# Fitting a minibinder to a nitroreductase surface

How do you cover a protein surface that is oily in some places and charged in others? Burying a nonpolar group is usually favorable, while a polar group stripped of water needs a new partner. That was the problem posed by our target, a nitroreductase domain-containing protein from the Leotiomyceta fungi, whose site mixed helices, strands and loops.

The target sequence: MSTLQTFQASMLQRRTVYNLQGNSPISNAEIQDIIRHALLHVPSSFNSQSTRIVLLVGHEHAALWDIVKDVLSGIVPGQAFATTEKKLESFQRAYGTILFFEDQSTIRDYQNRFPLYADRFPVWASESSGMHQYAIWTALACQDLGANLQHYNPLIDDLVTARWNLPQDWKLAAQMVIGTPTRPPGVKTFQPLEERFRTYGEIL

The starting minibinder, of 82 residues: MFFFSDYDDDEGPLGDFLDFLEYLIEERGGGIVDEDSPEFKIFMELAKAAAEIISRTKDIELAKDLYQLVLDAFEALKKLQQ

The predicted pose of the binder on its target:
């Protein structure tokens, strides 16, 4: 296969997978190497490298989902919480969770250095965070590790920061649940490409 | 419409809020609610506004109050349509 065909096969293989079990086909060291590779090679505006990542495994992964359950149990009223609790327990039964943050001190430093772009750096940091998430997700899928992406931030931010004694300037962007898939992903549907893509400059 | 789950991506507390709305409509609505009615459309705009705030806030008590607001509004809609 060509380099392009290999890359496109990897894009096809990456899917949201919710049915995950509490093991991994690769070691923690291999997961860490995937994360390091992304931190080194995913681009950022002005090469700011503002993304920060925490990998939670074992009882620390379980502790995260206890935090989320505690928060949501106080929010979702009555019997409606039963559905939420079941979902959160399924994430807790997975192998681990990758937390994605953007370092606000780095972003402020770039805002101060380039004040004409000050309101752009947070948006560009978010775009870089998405590129890190996609790259890691795709690399994990290539190693048969399933994942899904969650956004319980900012409701959980203060508790997460306190639990792992993280810098206050690390703003939580996402939580990626990882584990060995137990079921295929759901059916994916597509909007028409002609509504999403145009070419200009072709002759005749 | 803004509450469809994306089978490829899931939005944390937005997903839980959408499950809550489904619970209201299916379990507490009991087939009484006319989803084509102007009253239901107004309710869905309220629910949309609540979802926007819930997905962005650090204030757990505000999120709780918004869930309760949507519940109370749905119960009022049911009484109106009975």
């Amino acid at each position: 296969m060509s380099t392009l065909q290999t890359f496109q096969a990897s894009m096809l293989q990456r899917r949201t997978v919710y049915n995950l079990q509490g093991n991994s086909p690769i070691s923690n060291a291999e997961i860490q190497d995937i994360i390091r590779h992304a931190l080194l090679h995913v681009p950022s505006s002005f090469n700011s490298q503002s993304t920060r990542i925490v990998l939670l495994v074992g009882h620390e992964h379980a502790a995260l989902w206890d935090i989320v359950k505690d928060v949501l149990s106080g929010i979702v009223p009555g019997q409606a919480f039963a559905t939420t609790e079941k979902k959160l327990e399924s994430f807790q039964r997975a192998y681990g969770t990758i937390l994605f943050f953007e370092d606000q001190s780095t972003i402020r430093d770039y805002q101060n250095r380039f004040p004409l772009y000050a309101d752009r750096f947070p948006v560009w940091a978010s775009e870089s965070s998405g590129m890190h998430q996609y790259a890691i997700w795709t690399a994990l899928a290539c190693q048969d590790l399933g994942a899904n992406l969650q956004h319980y931030n900012p409701l959980i931010d203060d508790l997460v920061t306190a639990r792992w004694n993280l810098p206050q300037d690390w703003k939580l962007a996402a939580q990626m649940v990882i584990g060995t898939p137990t079921r295929p992903p759901g059916v994916k549907t597509f909007q028409p490409l002609e509504e999403r893509f145009r070419t200009y400059g072709e002759i005749l | 419409m803004f509450f469809f789950s994306d089978y490829d991506d899931d939005e944390g507390p937005l997903g839980d809020f959408l499950d809550f709305l489904e619970y209201l409509i299916e379990e507490r609505g009991g087939g009484i609610v006319d989803e084509d009615s102007p009253e239901f459309k107004i309710f869905m705009e309220l629910a949309k506004a609540a979802a926007e705030i819930i997905s962005r806030t650090k204030d757990i008590e505000l999120a709780k109050d918004l869930y309760q607001l949507v519940l109370d509004a749905f119960e009022a809609l049911k009484k109106l349509q009975q």

Every structure and every effect on binding was a computational prediction, not an experimental measurement. A script chose the substitutions, all in the binder. Each variant was built on and compared with the best design so far, which I'll call the reference.

## S5N

We began in the binder's N-terminal loop, where Ser5 had no steady contact with the target. With asparagine there, the design ranked about the same, and the starting design remained the reference. Asn5 found no partner either, which probably explains the indifference.

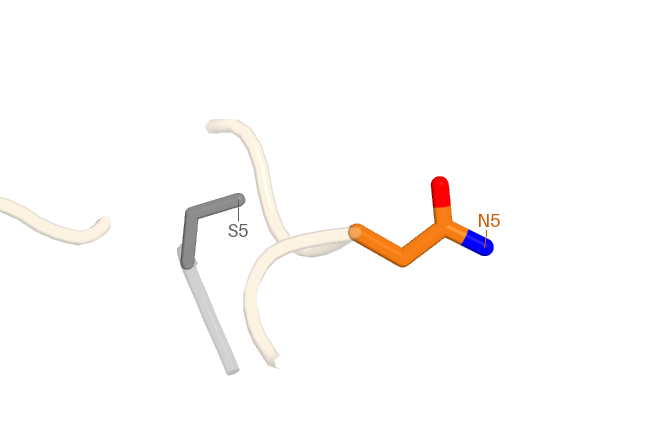
S5N, with no target residue near enough to draw; close-ups show old side chains in gray, new ones in orange and target residues in blue. Each close-up shows one of several predicted models, with close polar atoms joined by dashes; the text goes by what most predictions agree on, which may be fewer bonds.

## E11F

Further along that loop, Glu11 only grazed the target's His151. Phenylalanine was predicted to be tolerated, with no gain, and was not kept. The ring made no lasting contact, so the added hydrophobic surface apparently went unused.

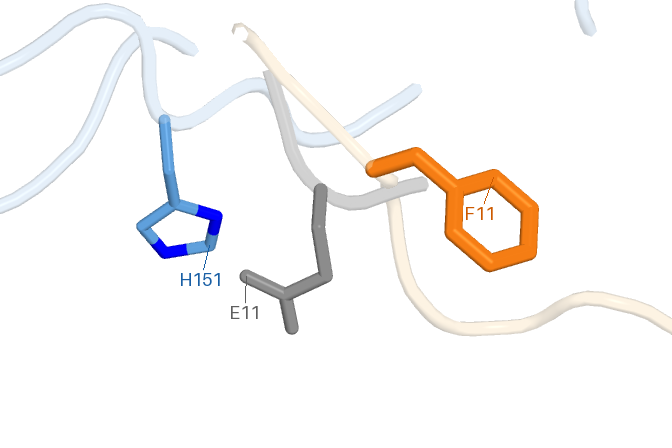
E11F beside the target's His151.

## D9T, P13A and Y67W

Asp9 brushed the target's Tyr18, Pro13 in helix 1 rested on its Tyr152 and Leu155, and Tyr67 in helix 3 covered its Ile75, Val76 and Pro77. Replacing all three left the ranking essentially unchanged, and the reference stayed as it was.

Trp67 kept the tyrosine's partners, Ala13 lost the proline's, and Thr9 made only glancing contacts. The pose shifted, bringing binder Asp6 to target Tyr18 and binder Tyr7 to target Trp137, so gains and losses may have cancelled.

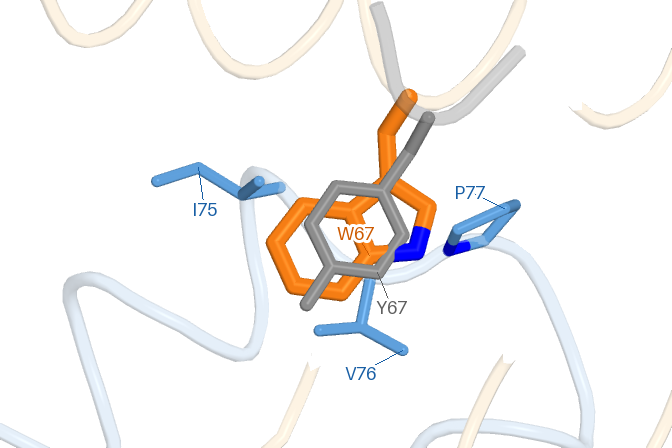
Y67W with the target's Ile75, Val76 and Pro77.

## F20L

Phe20, in helix 1, lay against the target's Pro77 and Ala80. When it became leucine, the modelled interface deteriorated, so phenylalanine stayed. Leu20 hardly reached Ala80 and lost Pro77 altogether. Being hydrophobic was apparently not enough: this patch seemed to need the reach and flat face of the ring.

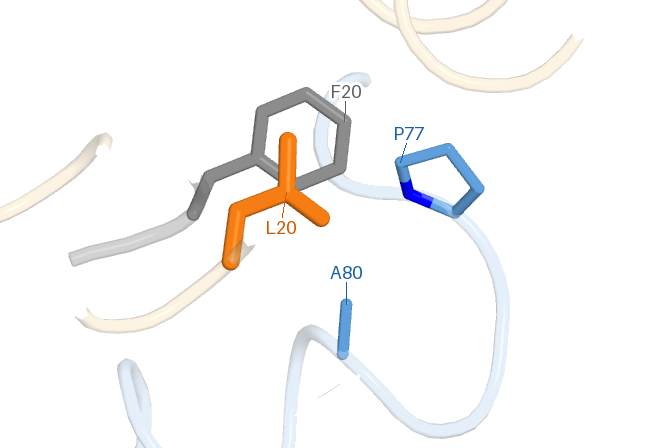
F20L with the target's Pro77 and Ala80.

## D16V

One helical turn earlier, Asp16 hydrogen-bonded to the target's Thr84 and Tyr152 and formed a salt bridge with its Lys87. Valine in its place ranked better and became the reference.

Val16 simply packed against Thr84. Perhaps the aspartate's bonds had not repaid the cost of partly burying a charge. The binder's loop also gained hydrogen bonds, from Asp6 to target Thr16 and from Tyr7 to target Arg15, so some of the benefit may have been indirect.

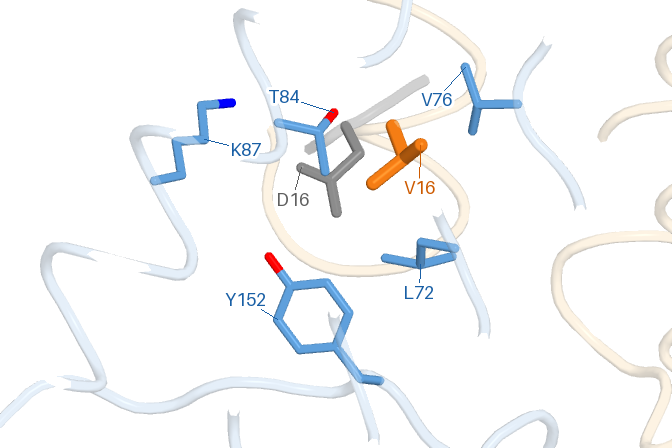
D16V among the target's Leu72, Val76, Thr84, Lys87 and Tyr152.

## D6Y, Y7E and F20M

Asp6 now formed salt bridges with the target's Arg14 and Lys188, Tyr7 hydrogen-bonded to its Arg15 and the backbone of Thr16 and Gly186, and Phe20 still covered its Pro77 and Ala80. Substituting all three brought a large predicted loss, and the variant was dropped.

Tyr6 was left almost without contact, and Met20 missed Pro77. Glu7 did take over the basic cluster, pairing with Arg14, Arg15 and Lys188, but that apparently could not offset the losses around it.

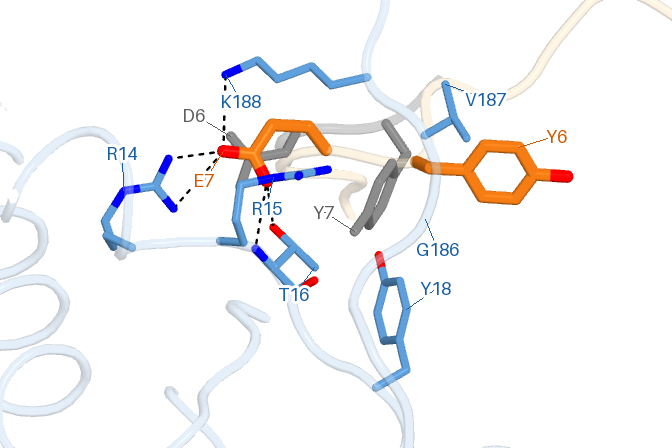
Y7E and D6Y near the target's Arg14, Arg15, Thr16, Tyr18 and Lys188.

## F3R, S5N and Y23Q

Phe3 leaned on the target's His151, Ser5 skimmed its Thr16 and Tyr18, and Tyr23 in helix 1 touched its Gln79 and Ala80, hydrogen-bonding to the former. The predicted effect of changing them was neutral, and the reference stood.

In a shifted pose, Arg3 and Asn5 made only light contacts, and Gln23 kept just Ala80. The thinner contacts do not explain why the ranking held.

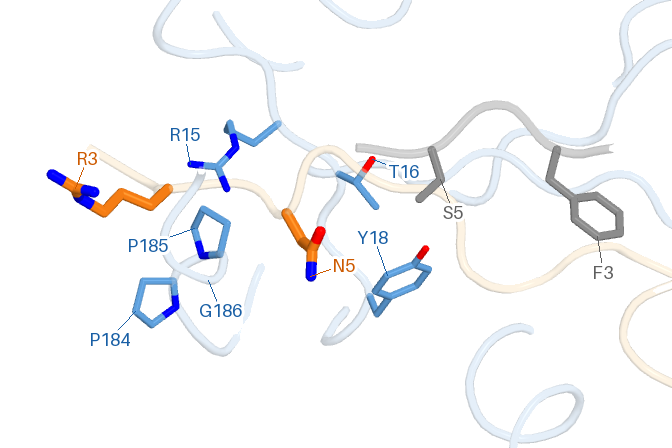
S5N and F3R near the target's Arg15, Thr16, Tyr18 and Gly186.

## P13F and V16D

Here Pro13, on the target's Tyr152 and Leu155, became phenylalanine, while Val16, on its Thr84, returned to aspartate. The pair ranked level with the reference and was not adopted.

Phe13 kept the proline's partners, added target Leu72 and made a backbone hydrogen bond with target His151. Asp16 recovered its salt bridge to Lys87. Since aspartate had ranked below valine before, Phe13 may have made up the difference, though it was never tested alone.

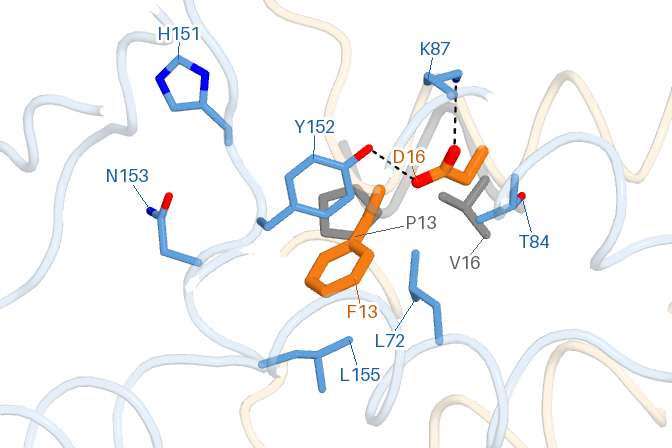
P13F and V16D with the target's Leu72, Thr84, Lys87, His151, Tyr152 and Leu155.

## Y7F, E11R and F20L

Tyr7 was hydrogen-bonded to the target's loops, Glu11 now rested on its Tyr18, and Phe20 sat on its Pro77 and Ala80. This combination of substitutions was predicted to be severely damaging and was discarded.

Phe7, lacking the hydroxyl, moved to the target's Trp137 and Leu149. Arg11 landed beside target Lys87, positive against positive, and Leu20 lost steady contact. Any of these could have contributed, but only F20L had already ranked worse alone.

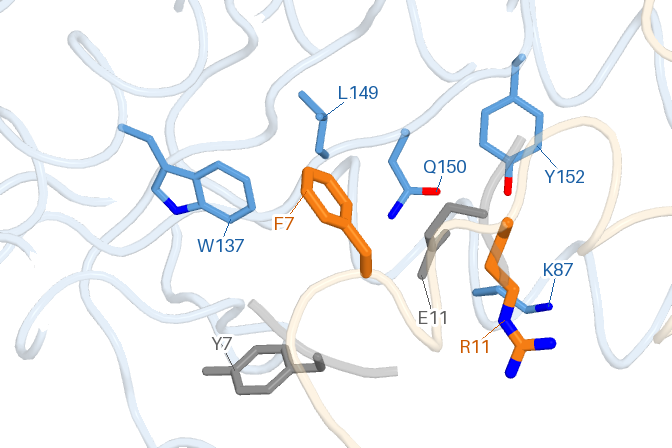
Y7F and E11R with the target's Lys87, Trp137, Leu149, Gln150 and Tyr152.

## A63Y

Over in helix 3, Ala63 sat against the target's Ile75. Tyrosine there ranked far worse, so alanine was retained.

Tyr63 reached target Leu155 as well, but its neighbors lost their hold: binder Pro13 left target Tyr152, Ile60 left target Val71, and Lys58 lost its salt bridge to target Asp158. The ring probably acted as a wedge where the surfaces already fitted closely.

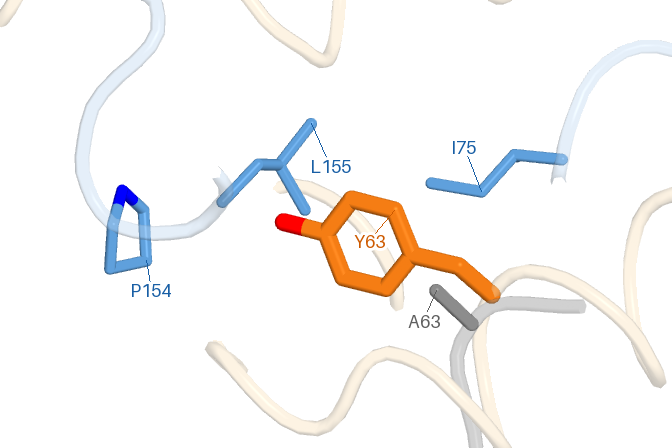
A63Y with the target's Ile75, Pro154 and Leu155.

## S5N and P13N

Ser5, lightly touching the target's Thr16 and Tyr18, and Pro13, on its Tyr152 and Leu155, both became asparagine. The result was a predicted gain, and both substitutions entered the reference.

Asn5 remained peripheral. Asn13 kept the proline's packing and added hydrogen bonds to the target backbone at His151, Tyr152 and Asn153. Unlike proline, asparagine can donate hydrogen bonds from both backbone and side chain. With S5N neutral earlier, P13N was the likelier cause.

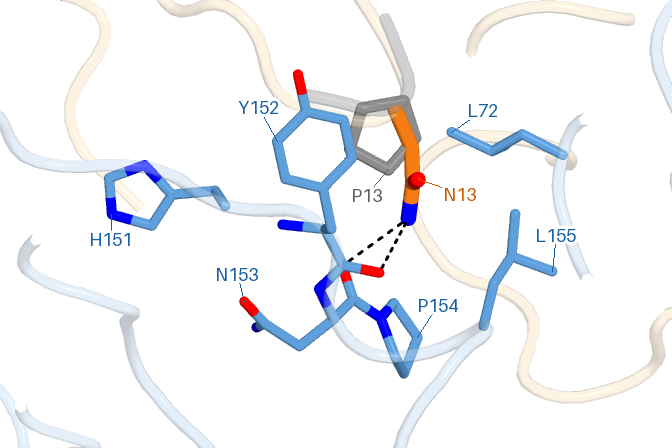
P13N with the target's Leu72 and the stretch from His151 to Leu155.

## V16L and K64I

Val16 now touched the target's Leu72 and Thr84, while Lys64 in helix 3 lay on its Ile75. With leucine and isoleucine in their places, the modelled interface deteriorated sharply, and neither was kept.

Leu16 added target Tyr152 and Ile64 added target Gly74, but binder Asp6 lost a salt bridge to target Arg15, and binder Tyr23 left target Gln79. Crowding was possible, although the contacts did not clearly account for so large a loss.

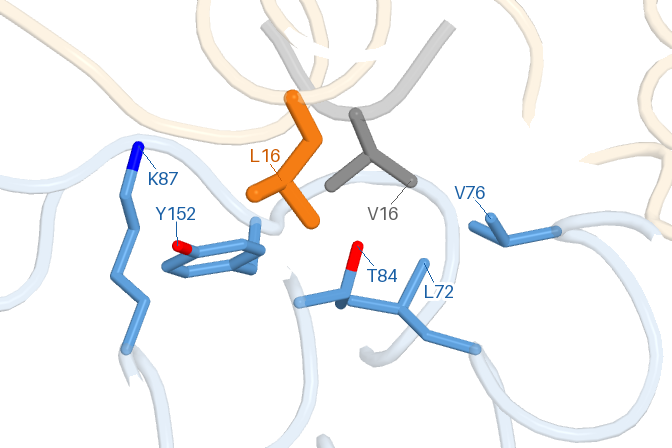
V16L among the target's Leu72, Val76, Thr84, Lys87 and Tyr152.

## D9S and V16L

Leucine again replaced Val16 on the target's Leu72 and Thr84, this time with serine for Asp9, which just reached its Tyr18. The predicted effect was negative, and the reference held.

Ser9 touched little, and Leu16 extended to target Val76. The pose shifted, and binder Asn13 lost its bonds to the target's His151 and Tyr152 backbone. Both Leu16 variants had fared badly, suggesting limited room, though neither isolated the substitution.

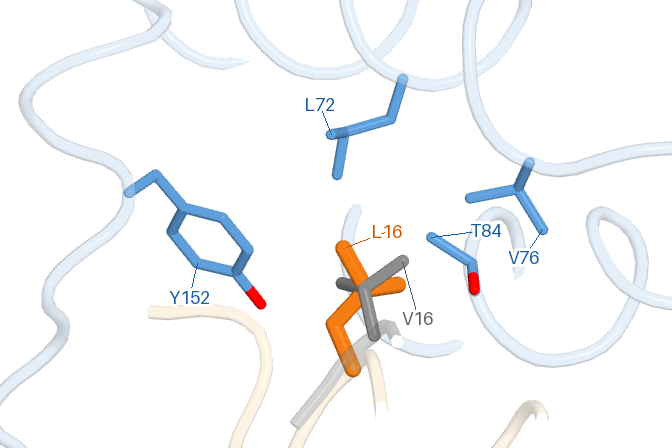
V16L with the target's Leu72, Val76, Thr84 and Tyr152.

## D6E, V16A and F20K

Asp6 paired with the target's Arg14, Arg15 and Lys188, Val16 touched its Leu72 and Thr84, and Phe20 covered its Pro77 and Ala80. The variant replacing them ranked far worse and was set aside.

Glu6 kept the charge but had no steady partner, Ala16 lost Leu72, and Lys20 touched only target Val76. Binder Tyr67 and Leu71 also came off Pro77. Several anchors loosened together, so no single substitution could be blamed.

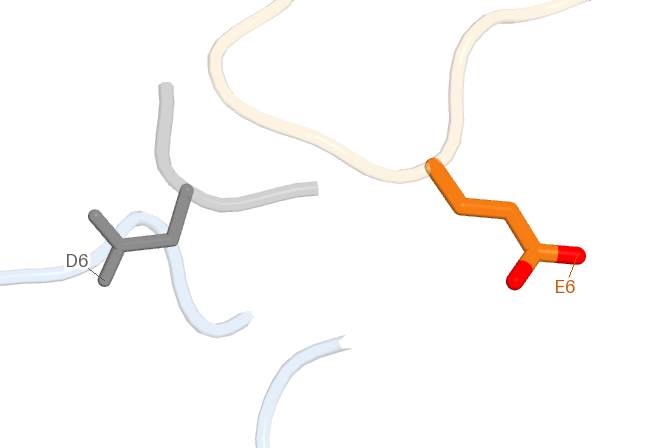
D6E, with no target residue close enough to be shown.

## Y7D, D9F and D10G

In the loop, Tyr7 by now barely met the target's Val187, Asp9 grazed its Tyr18, and Asp10 hydrogen-bonded to its His151. With these three substitutions the modelled interface improved, giving a new reference.

Asp7 formed salt bridges with the target's Arg14, Arg15 and Lys188 and hydrogen-bonded to its Thr16. Phe9 settled against target Trp137, Leu149 and His151. Gly10 made a backbone hydrogen bond to the strand at Leu149, perhaps helped by glycine's flexibility, and binder Asp8 engaged target Thr16 and Tyr18.

The loop seemed to match charge to charge and ring to nonpolar surface. The credit belonged to the set, since Glu7 had made similar salt bridges in a variant that ranked far worse.

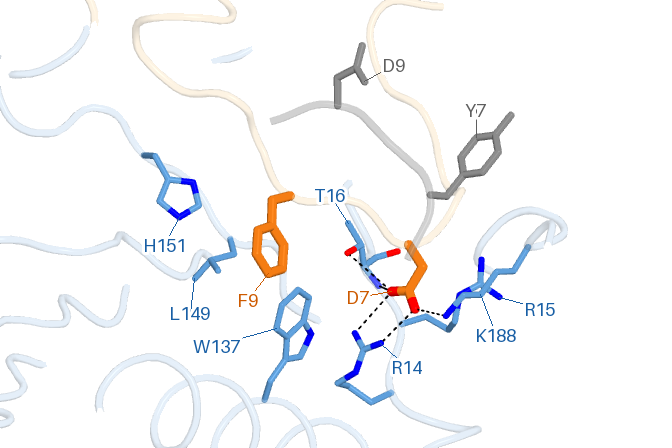
Y7D and D9F with the target's Arg14, Arg15, Thr16, Trp137, Leu149, His151 and Lys188.

## G12S

Gly12 lay just within reach of the target's His151 and Tyr152. Serine produced neither a predicted gain nor a loss, so glycine remained. Ser12 hydrogen-bonded to target Gln150 and the His151 backbone, while binder Val16 lost a contact with Tyr152, possibly an even trade.

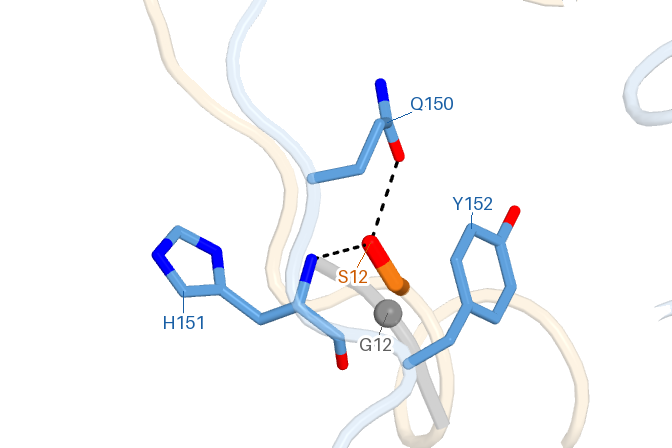
G12S with the target's Gln150, His151 and Tyr152.

## F2S, D6E and I60L

Phe2 brushed the target's Lys87, Asp6 now touched its Lys188 and hydrogen-bonded to Thr189, and Ile60 in helix 3 packed against its Val71 and Ile75. The substitutions were predicted to be tolerated, without advantage, and were not carried forward.

Ser2 had no steady contact, Glu6 had only faint ones, and Leu60 switched to target Leu155. Position 6 may have mattered less once Asp7 served the basic cluster.

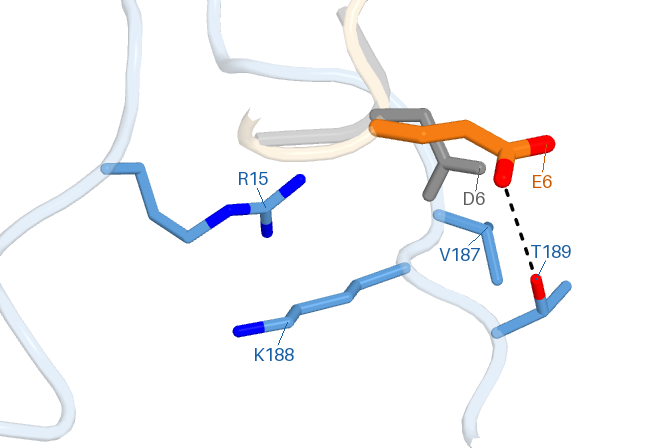
D6E near the target's Arg15, Val187, Lys188 and Thr189.

## What this target wants from a binder

The best design carried S5N, Y7D, D9F, D10G, P13N and D16V. It ranked far better than the start, with a confidently predicted interface.

Its sequence: MFFFNDDDFGEGNLGVFLDFLEYLIEERGGGIVDEDSPEFKIFMELAKAAAEIISRTKDIELAKDLYQLVLDAFEALKKLQQ

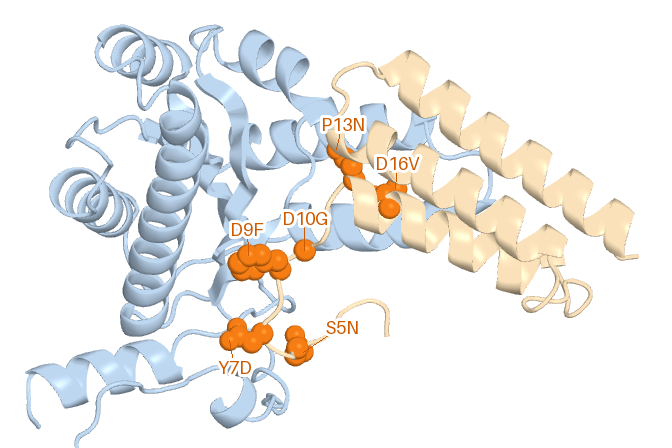
The final complex, with the target pale blue, the binder pale orange and side chains changed from the start as orange spheres.

In the binder's loop, the predictions favored an acidic side chain facing the target's Arg14, Arg15 and Lys188, an aromatic ring against its Trp137 and Leu149, and backbone hydrogen bonding to its strand. Asp7, Phe9 and Gly10 supplied these as a group.

In helix 1, they favored asparagine at position 13 for the target backbone from His151 to Asn153, and compact, nonpolar valine at 16 against target Leu72 and Thr84. Phenylalanine at 20 covered target Pro77 and Ala80, and every variant replacing it ranked worse.

In helix 3, they favored keeping position 63 small, with binder Ile60, Lys64 and Tyr67 around the target's Ile75. Salt bridges from binder Asp19 to target Lys87 and binder Lys58 to target Asp158 completed the interface, though neither position was varied.

The models argued against bulk at 63 and losing the ring at 20, and more tentatively against leucine at 16 or a positive charge beside the target's Lys87. Extra contacts at one residue were no guarantee of a predicted gain, especially when its neighbors lost theirs.